Mutations in a nanobody against a bacterial antibiotic biosynthesis monooxygenase

The target is a bacterial antibiotic biosynthesis monooxygenase, or possibly one domain of it. The site spans helices, strands and loops, mixing hydrophobic side chains with histidines and exposed backbone.

Target sequence: MDFQDFLRHQFAHVVIGEFKPGKFETAKKLYEEAVLTYKEGFKGAYLLQEPGTDKGISVIFWENVEDMTANHSEAYQHILQQMMPLFAQPPQTTVYELVCEIQPASTED

Starting nanobody sequence: EVQLVESGGGLVQAGGSLRLFCAASGFTIGNYAIAWLRQAPGKRREWVAYILTDGSPYYADSVRDRFTISRDNAKNTVSLQMNSLKPEDTAIYFCAATLDFLDASSTHRFLYDHWGQGTQVTVSS

This is the structural model for those sequences.
């Protein structure tokens, strides 16, 4: 059964965490490198930082939940291994479904 | 073929012990973070313990000091020693492997690259 016309929307891989003092910039560079490895199903990535801290939130959008693990390439794995020790403690990781997306009206239209 | 297989489940009296094993084939378990999760009938899946690639273990509060997770990368296995078992520990226990970050809230099946079929643990009063 095809659900594309009924309920077709993206899924978010969400990571909430804190890096060791002063490590956010290093983690941001690794984050950018990891995102560059993603292929099928990748729909966008957002990395948020609480100003003045090493606390962050990553939101990565995927077409299907299966795309999250399908993009665990060898390149991704190498980058993950470098990023893991930068966290002060294991971050929170969960999945959300994008159930409502509202964009600003185009100013050209 | 890639598989995770759980074993060691069974029926045990309250206060008893069981040791669960999670054996990997088709991939190197040492490259993965490994979680044990459990699900009782009609309940949501909950995490029990996980072990990171560096061997650091983490436990749910309900099992802390009673359960011990360990990995044996030479045998391509992870185990869960369960002591002082209580009837509320009755559940199907799953092991799961991931190349993602894990924490106490990582219960969504789609966060894991590989997932076992489960082994039943029943603790009688």
């Amino acid at each position: 059964m095809d659900f594309q016309d009924f309920l077709r929307h993206q899924f978010a891989h969400v990571v909430i965490g804190e890096f060791k003092p002063g490590k956010f910039e290093t983690a941001k560079k690794l984050y950018e490198e990891a995102v560059l490895t993603y292929k099928e199903g990748f729909k966008g990535a957002y990395l948020l930082q609480e100003p003045g801290t090493d606390k962050g939130i990553s939101v990565i959008f995927w077409e299907n939940v299966e795309d999250m693990t399908a993009n665990h390439s060898e390149a991704y794995q190498h980058i993950l291994q470098q990023m893991m020790p930068l966290f002060a403690q294991p971050p929170q990781t969960t999945v959300y479904e994008l159930v409502c997306e509202i964009q600003p009206a185009s100013t050209e239209d | 073929e890639v598989q995770l297989v759980e074993s060691g489940g069974g029926l045990v009296q309250a206060g008893g012990s069981l040791r669960l094993f999670c054996a990997a084939s088709g991939f190197t378990i040492g490259n993965y973070a490994i979680a044990w999760l459990r699900q009782a009938p009609g309940k949501r899946r909950e995490w029990v313990a996980y072990i990171l690639t560096d061997g650091s273990p983490y436990y749910a509060d309900s099992v802390r000091d009673r359960f011990t997770i360990s990995r044996d990368n030479a045998k391509n296995t992870v185990s869960l020693q369960m002591n002082s078992l209580k009837p509320e520990d009755t559940a199907i226990y799953f092991c799961a492997a991931t190349l993602d970050f894990l924490d106490a809230s990582s219960t969504h099946r789609f966060l894991y690259d590989h997932w076992g079929q489960g082994t039943q643990v029943t603790v009688s009063s």

Numbering is sequential along each chain, with no antibody scheme. All structures and binding outcomes here are computed, and none is measured. Each candidate is made from and compared with the parent, the best design so far.

The starting binder engages mainly through CDR3, which reaches from the helical surface around target Leu80 to the strand around target Thr93. In CDR2, binder Tyr58 rests on target Pro90.

For the S105L variant, predicted affinity stays about level with the parent. Ser105 in CDR3 only grazes target Gln92 and Thr93, and leucine just brushes target Pro91, so its added hydrophobic surface seems to go unused. Binder Asp100 also trades its hydrogen bond to target His13 for one to target Tyr76. The mutation is not kept.

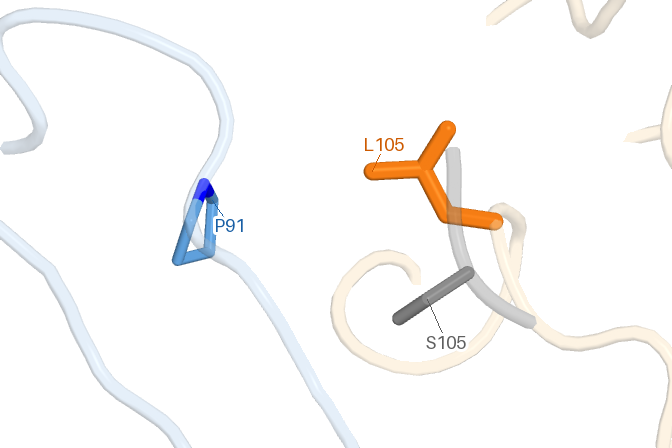
S105L near target Pro91, with the old binder laid onto the new pose, the old side chain gray, the new one orange and the target blue. In every panel, a dashed line is a polar contact in that particular model; some don't hold up in repeat predictions, and the text doesn't count them.

With T53V/D103S in place, modelled binding is about unchanged. Val53 in CDR2 settles against target Met84, which threonine hardly reached. In CDR3, Ser103 gives up the aspartate's packing on target Pro91 and Gln92 and its hydrogen bond to the Thr93 backbone. A gain may offset a loss, and neither mutation is kept.

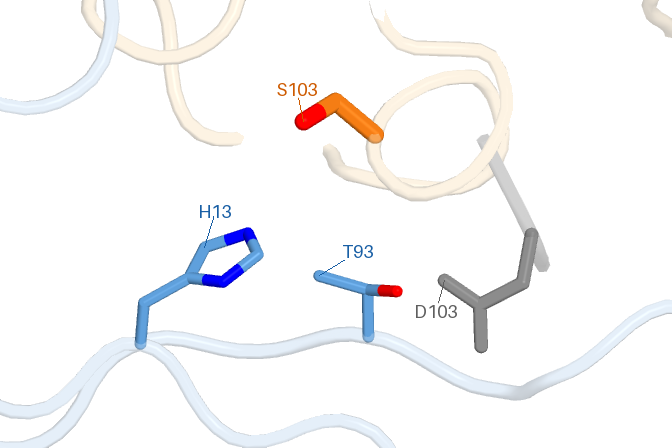
D103S near target His13 and Thr93, with the old binder laid onto the new pose.

Y112L lowers this binder's predicted affinity sharply. Tyr112 in CDR3 only skims target Thr69, yet the leucine variant cannot be placed reliably on the target. Direct contacts do not explain so large a loss.

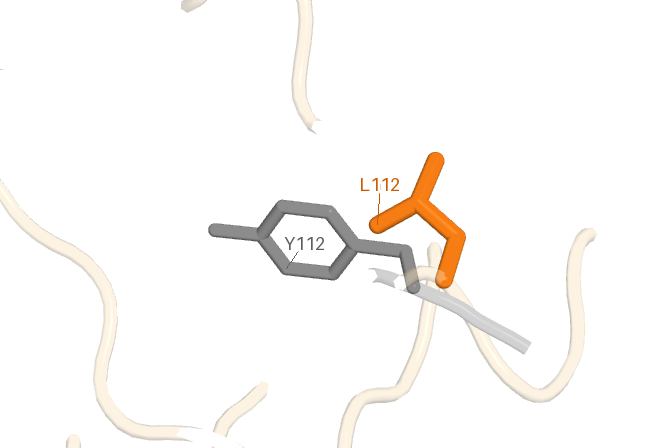
Y112L, with no target residue close enough to be drawn.

The complex bearing F101M/D103L is predicted to be looser than the parent's. Binder Phe101 sits among target Val15, Leu80, Met83, Met84, Phe87 and Pro91, while binder Asp103 bonds to the target Thr93 backbone. The variant has no dependable pose, and the loss could come from removing the ring, the polar contact or both.

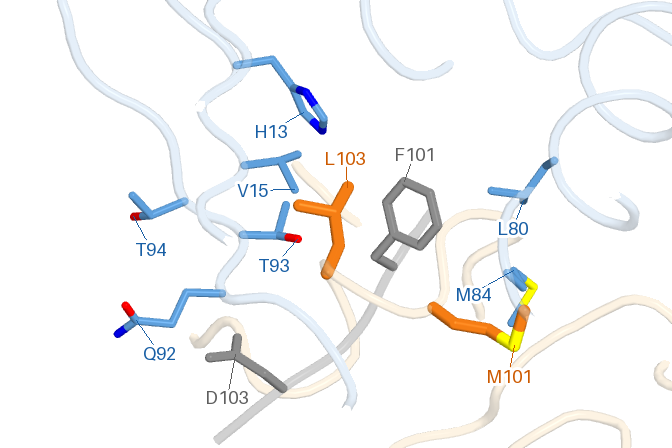
F101M/D103L laid onto the parent's pose, near target His13, Val15, Leu80, Met84 and Thr93.

For D100K, computed affinity falls far below the parent's. Asp100 in CDR3 lies against target His13 and hydrogen bonds to it, whereas the lysine variant finds no convincing placement. A long, positive side chain is plausibly a poor substitute for a short hydrogen bond acceptor.

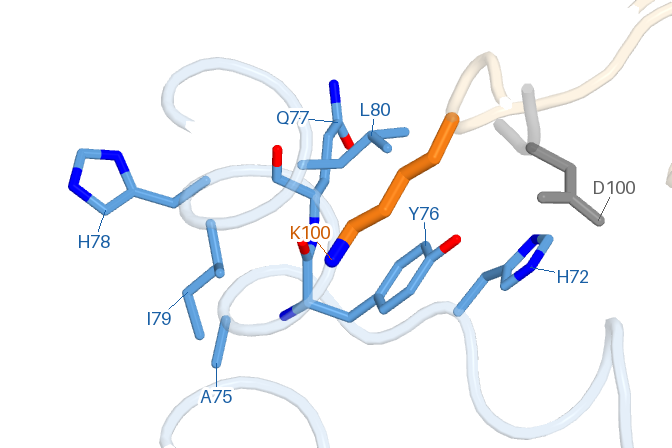
D100K laid onto the parent's pose, near target His72, Tyr76, Gln77 and Leu80.

With Y112R in place, predicted binding drops steeply. The binder's tyrosine has only a glancing contact with target Thr69, and with arginine the binding geometry becomes uncertain. A large polar side chain apparently replaces the ring no better than leucine does.

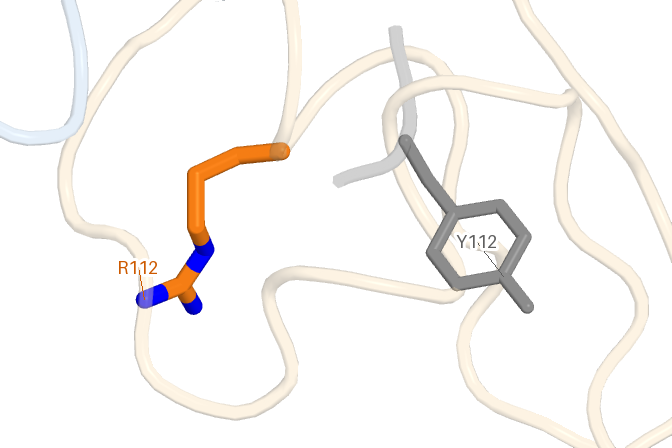
Y112R laid onto the parent's pose, with no target residue near enough to show.

T53V/D100L lowers the expected affinity. Binder Val53 again meets target Met84, and binder Leu100 lies against target His13, Thr69 and His72 without the aspartate's hydrogen bond. The pose shifts, with binder Leu52 replacing Tyr58 on target Pro90. Since T53V also appears in a neutral pair, suspicion falls on burying leucine among polar residues, though that mutation is not isolated.

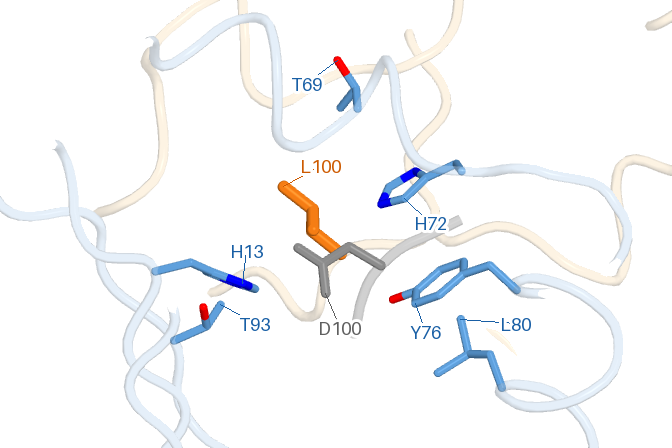
D100L among target His13, Thr69, His72, Tyr76, Leu80 and Thr93.

The complex with Y112N is predicted to be much looser than the parent's. Asparagine removes the ring near target Thr69, and no trustworthy pose results. With hydrophobic, charged and small polar replacements all costly, binder Tyr112 may be supporting the shape of CDR3. The starting design remains the parent.

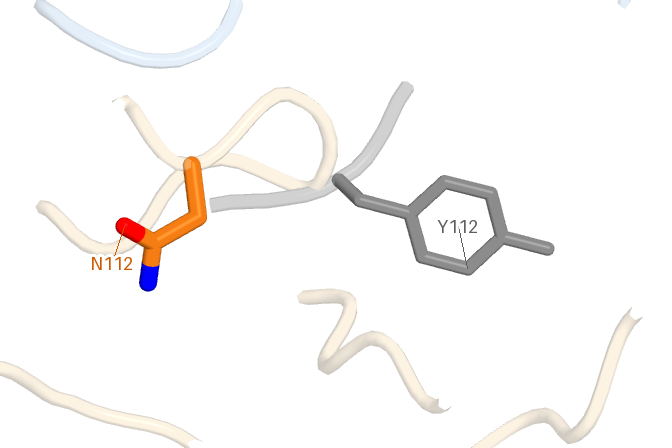
Y112N laid onto the parent's pose, with no target residue within drawing range.

For the F110A variant, predicted affinity rises. Ala110 in CDR3 still touches target Val65, as phenylalanine did, so the ring appears dispensable and may hinder the loop's seating. Binder Asp100 leaves target His13 to pack against His72 and hydrogen bond to Tyr76, while binder Leu99 loses its backbone bond to that tyrosine. Much the same exchange occurs in the neutral candidates, so it cannot by itself explain the gain. This candidate becomes the parent.

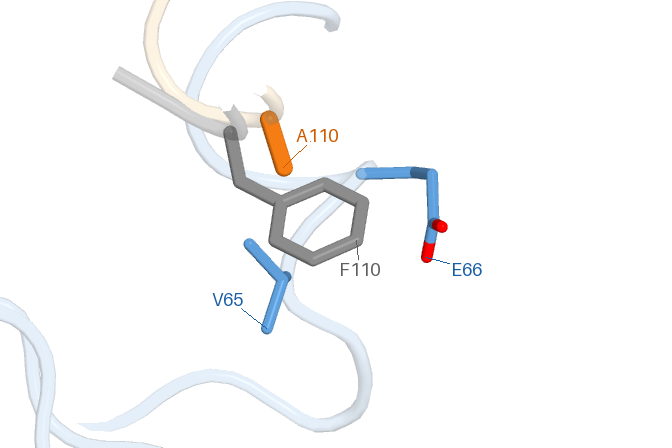
F110A beside target Val65 and Glu66.

With D103G in place, modelled binding weakens. In the new parent, binder Asp103 is the residue that contacts and hydrogen bonds to target His13. Glycine loses this, keeps only a faint contact with target Thr93, and may also make the loop more flexible.

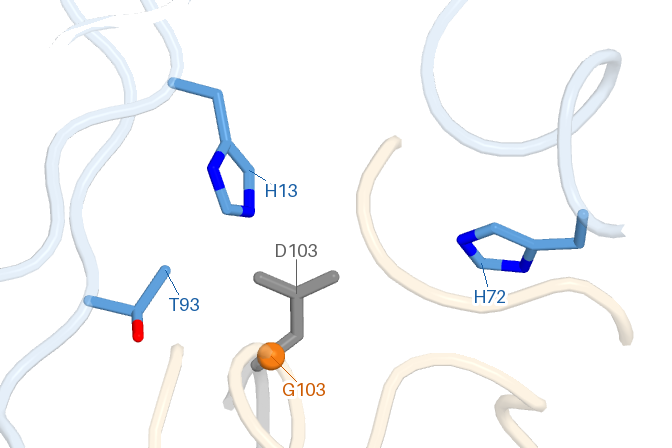
D103G near target His13, His72 and Thr93.

S105T/H108Q raises the computed affinity. Binder Thr105 preserves the serine's hydrogen bond to the backbone of target Pro91. Further along CDR3, Gln108 rests on target Val95 as histidine did and adds a hydrogen bond to its backbone, a natural job for a flexible amide. That bond is a plausible reason for the gain, but the mutations are not separated. Both carry forward.

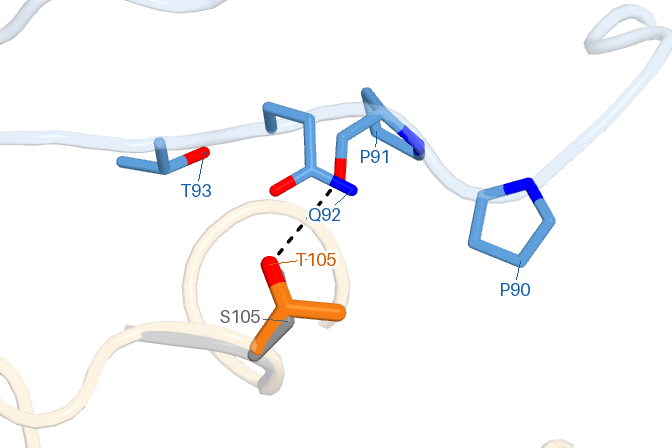
S105T beside target Pro90, Pro91, Gln92 and Thr93.

The complex bearing T105Y is expected to be looser than the parent's. Binder Tyr105 leans on target Gln92 but loses the threonine's bond to the Pro91 backbone. Its hydroxyl probably sits too far out to serve the same role.

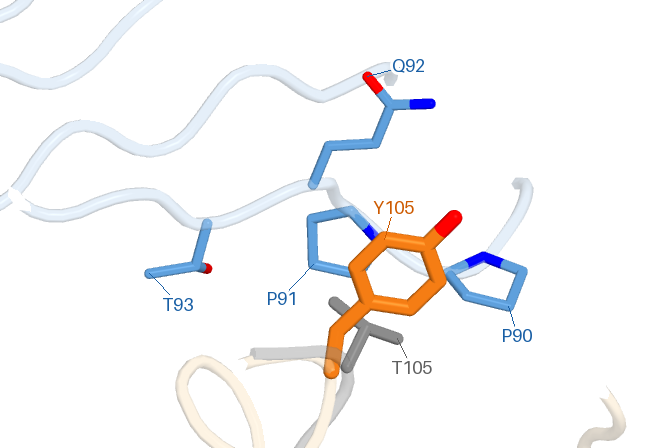
T105Y beside target Pro90, Pro91, Gln92 and Thr93.

For F101I/S106G, predicted affinity falls by a wide margin. Binder Ile101 retains target Leu80 and Met84 but exchanges Phe87 for the polar Gln81, while position 106 in CDR3 hardly reaches target Thr93 either way. Binder Tyr50 also leaves target Pro90, and binder Leu111 leaves target Met68. Branching at 101, flexibility at 106 or both could be unsettling the loop.

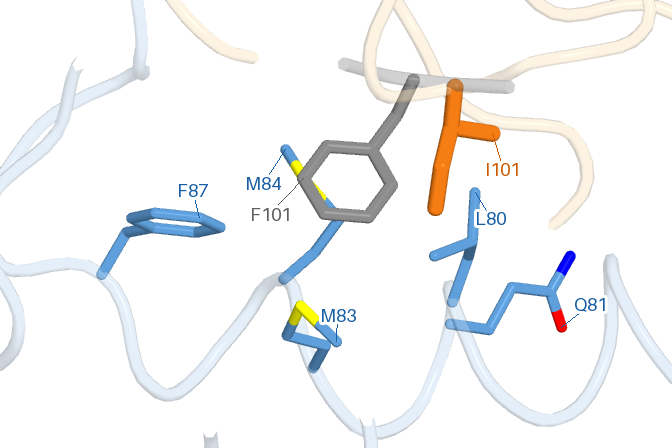
F101I among target Leu80, Gln81, Met83, Met84 and Phe87.

With T105H/L111M in place, computed binding declines. Binder His105 lies on target Gln92 and Thr93, bonding to the backbone of Thr93 instead of Pro91. Met111 in CDR3 keeps the leucine's contacts with target Met68 and Val95 but loses His13. Binder Gln108 also releases target Val95, and binder Tyr50 releases target Pro90. These losses may outweigh the new bond, though neither mutation can be singled out.

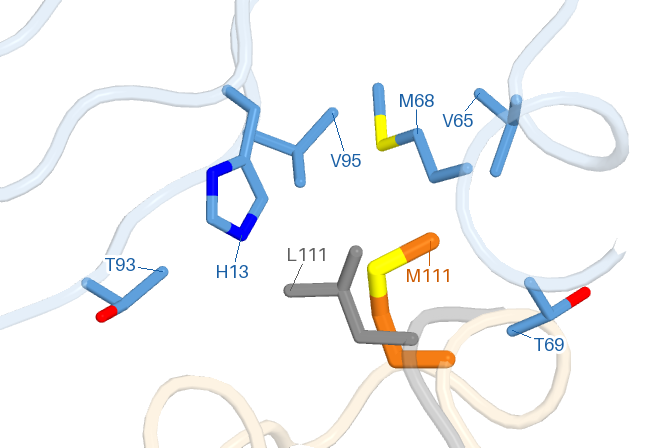
L111M near target His13, Val65, Met68 and Val95.

L52R lowers the predicted affinity. Leu52 in CDR2 covers target Met84, whereas arginine only grazes target Pro90. Binder Asp100 loses its hold on target His72 and Tyr76, and new contacts, including a hydrogen bond from binder Asn31 to target Gln81, do not appear to compensate. A hydrophobic side chain seems the better neighbor for the methionine.

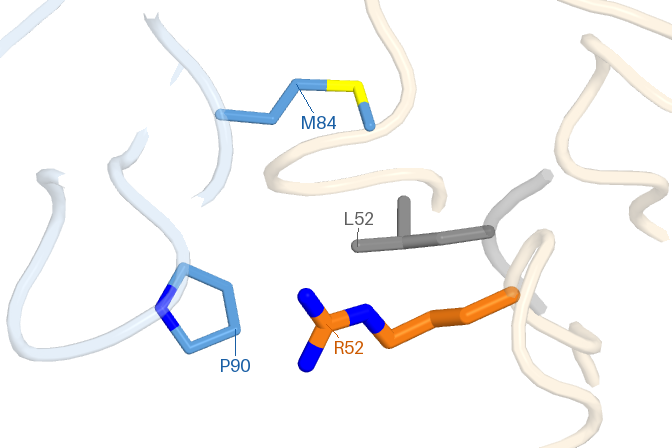
L52R near target Met84 and Pro90.

The complex bearing F101P is predicted to be tighter than the parent's. Binder Pro101 holds target Leu80 and Met84 but no longer reaches Phe87, and binder Asp100 loses target Leu80. In return, binder Leu102 gains target Met84, framework Trp47 meets target Pro90, and binder Thr105 adds a bond to the target Thr93 backbone. Proline restricts the backbone in a way methionine and isoleucine do not, and may fix a loop shape that seats its neighbors better. This candidate becomes the parent.

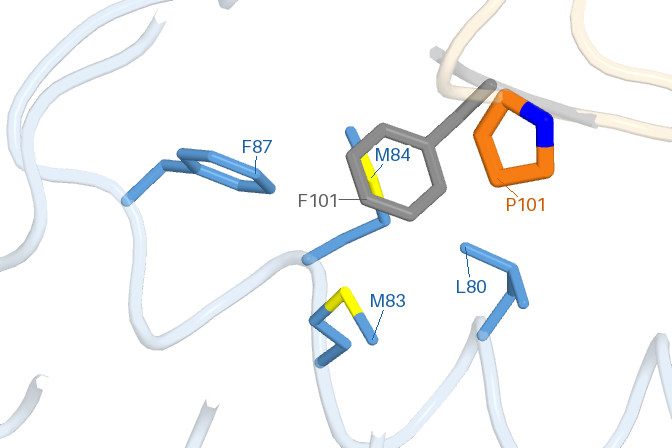
F101P against target Leu80, Met83, Met84 and Phe87.

For D103N, modelled affinity stays about level. Binder Asn103 hydrogen bonds to target His13 just as aspartate does, suggesting that the bond matters more than the charge. Binder Leu52 slips off target Met84 and binder Thr105 loses its bond to target Thr93, with no clear cost. The parent keeps Asp103.

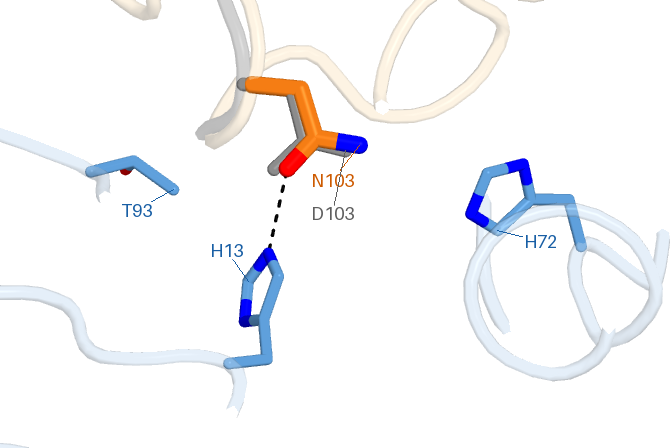
D103N near target His13, His72 and Thr93.

With L99I/S106R in place, predicted binding falls sharply. In the parent's CDR3, Leu99 lies against target His72 and Gln77, and Ser106 just skims target Thr93. The variant's placement is too uncertain to show whether the altered branching or the bulky charge is responsible.

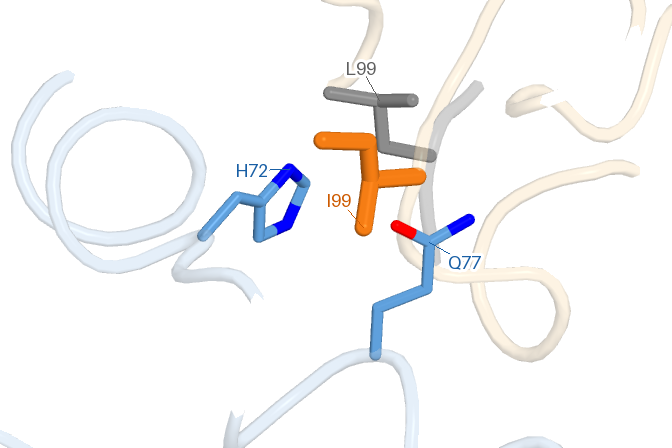
L99I near target His72 and Gln77.

T105V lowers the expected affinity. Binder Val105 contacts target Gln92 and Thr93 but cannot make the threonine's bonds to the Pro91 and Thr93 backbone, and a new contact between binder Leu102 and target Val15 does not restore the balance. Valine nearly matches threonine in shape, which points to the hydroxyl as the useful feature. The parent keeps Thr105.

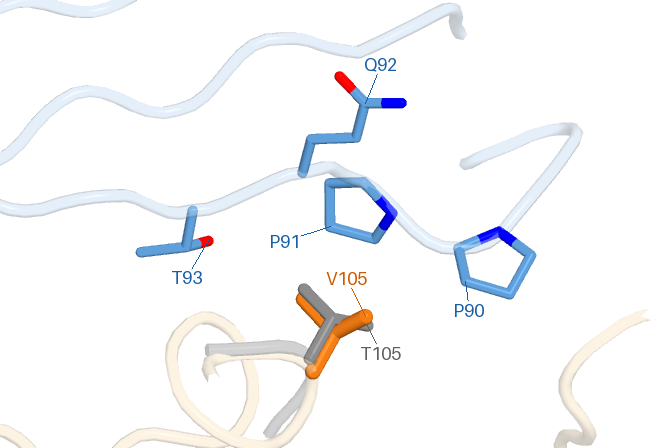
T105V beside target Pro90, Pro91, Gln92 and Thr93.

The best design overall is F101P/S105T/H108Q/F110A. It is predicted to bind far better than the start, with a confidently modelled interface.

Final sequence: EVQLVESGGGLVQAGGSLRLFCAASGFTIGNYAIAWLRQAPGKRREWVAYILTDGSPYYADSVRDRFTISRDNAKNTVSLQMNSLKPEDTAIYFCAATLDPLDATSTQRALYDHWGQGTQVTVSS

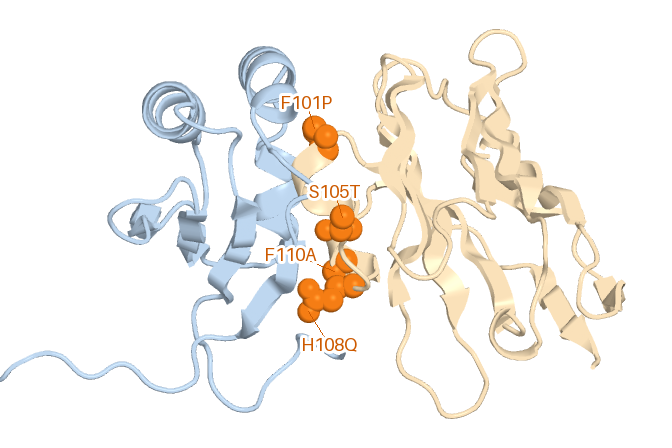
The final complex, with the target pale blue, the binder pale orange and side chains that differ from the start as orange spheres.

Against this target, the predictions favor a CDR3 that combines compact hydrophobic packing with well-placed hydrogen bonds. Binder Pro101 and Leu102 cover target Leu80 and Met84, with Leu102 also reaching Phe87 and bonding through its backbone to Thr93. Binder Leu52 adds to the cover on Met84, binder Leu99 rests on target His72 and Gln77, and the binder's aromatic Trp47, Tyr50 and Tyr58 gather around target Pro90.

For the polar contacts, they favor aspartate at binder position 100 for target Tyr76, aspartate or asparagine at 103 for target His13, and a short hydroxyl side chain at 105 for the backbone of target Pro91 and Thr93. Binder Gln108, favored together with Thr105, bonds to the backbone of target Val95, while binder Leu111 packs against that residue. Alanine is preferred over phenylalanine at binder position 110, and Tyr112 is worth keeping despite its minimal contact.

The predictions argue against lysine at binder position 100, arginine at 52, glycine at 103, and bulky or purely hydrophobic residues at 105. Leucine at 100, isoleucine at 99, methionine or isoleucine at 101, methionine at 111 and replacements of Ser106 also call for caution, although those losses are seen only in paired mutations.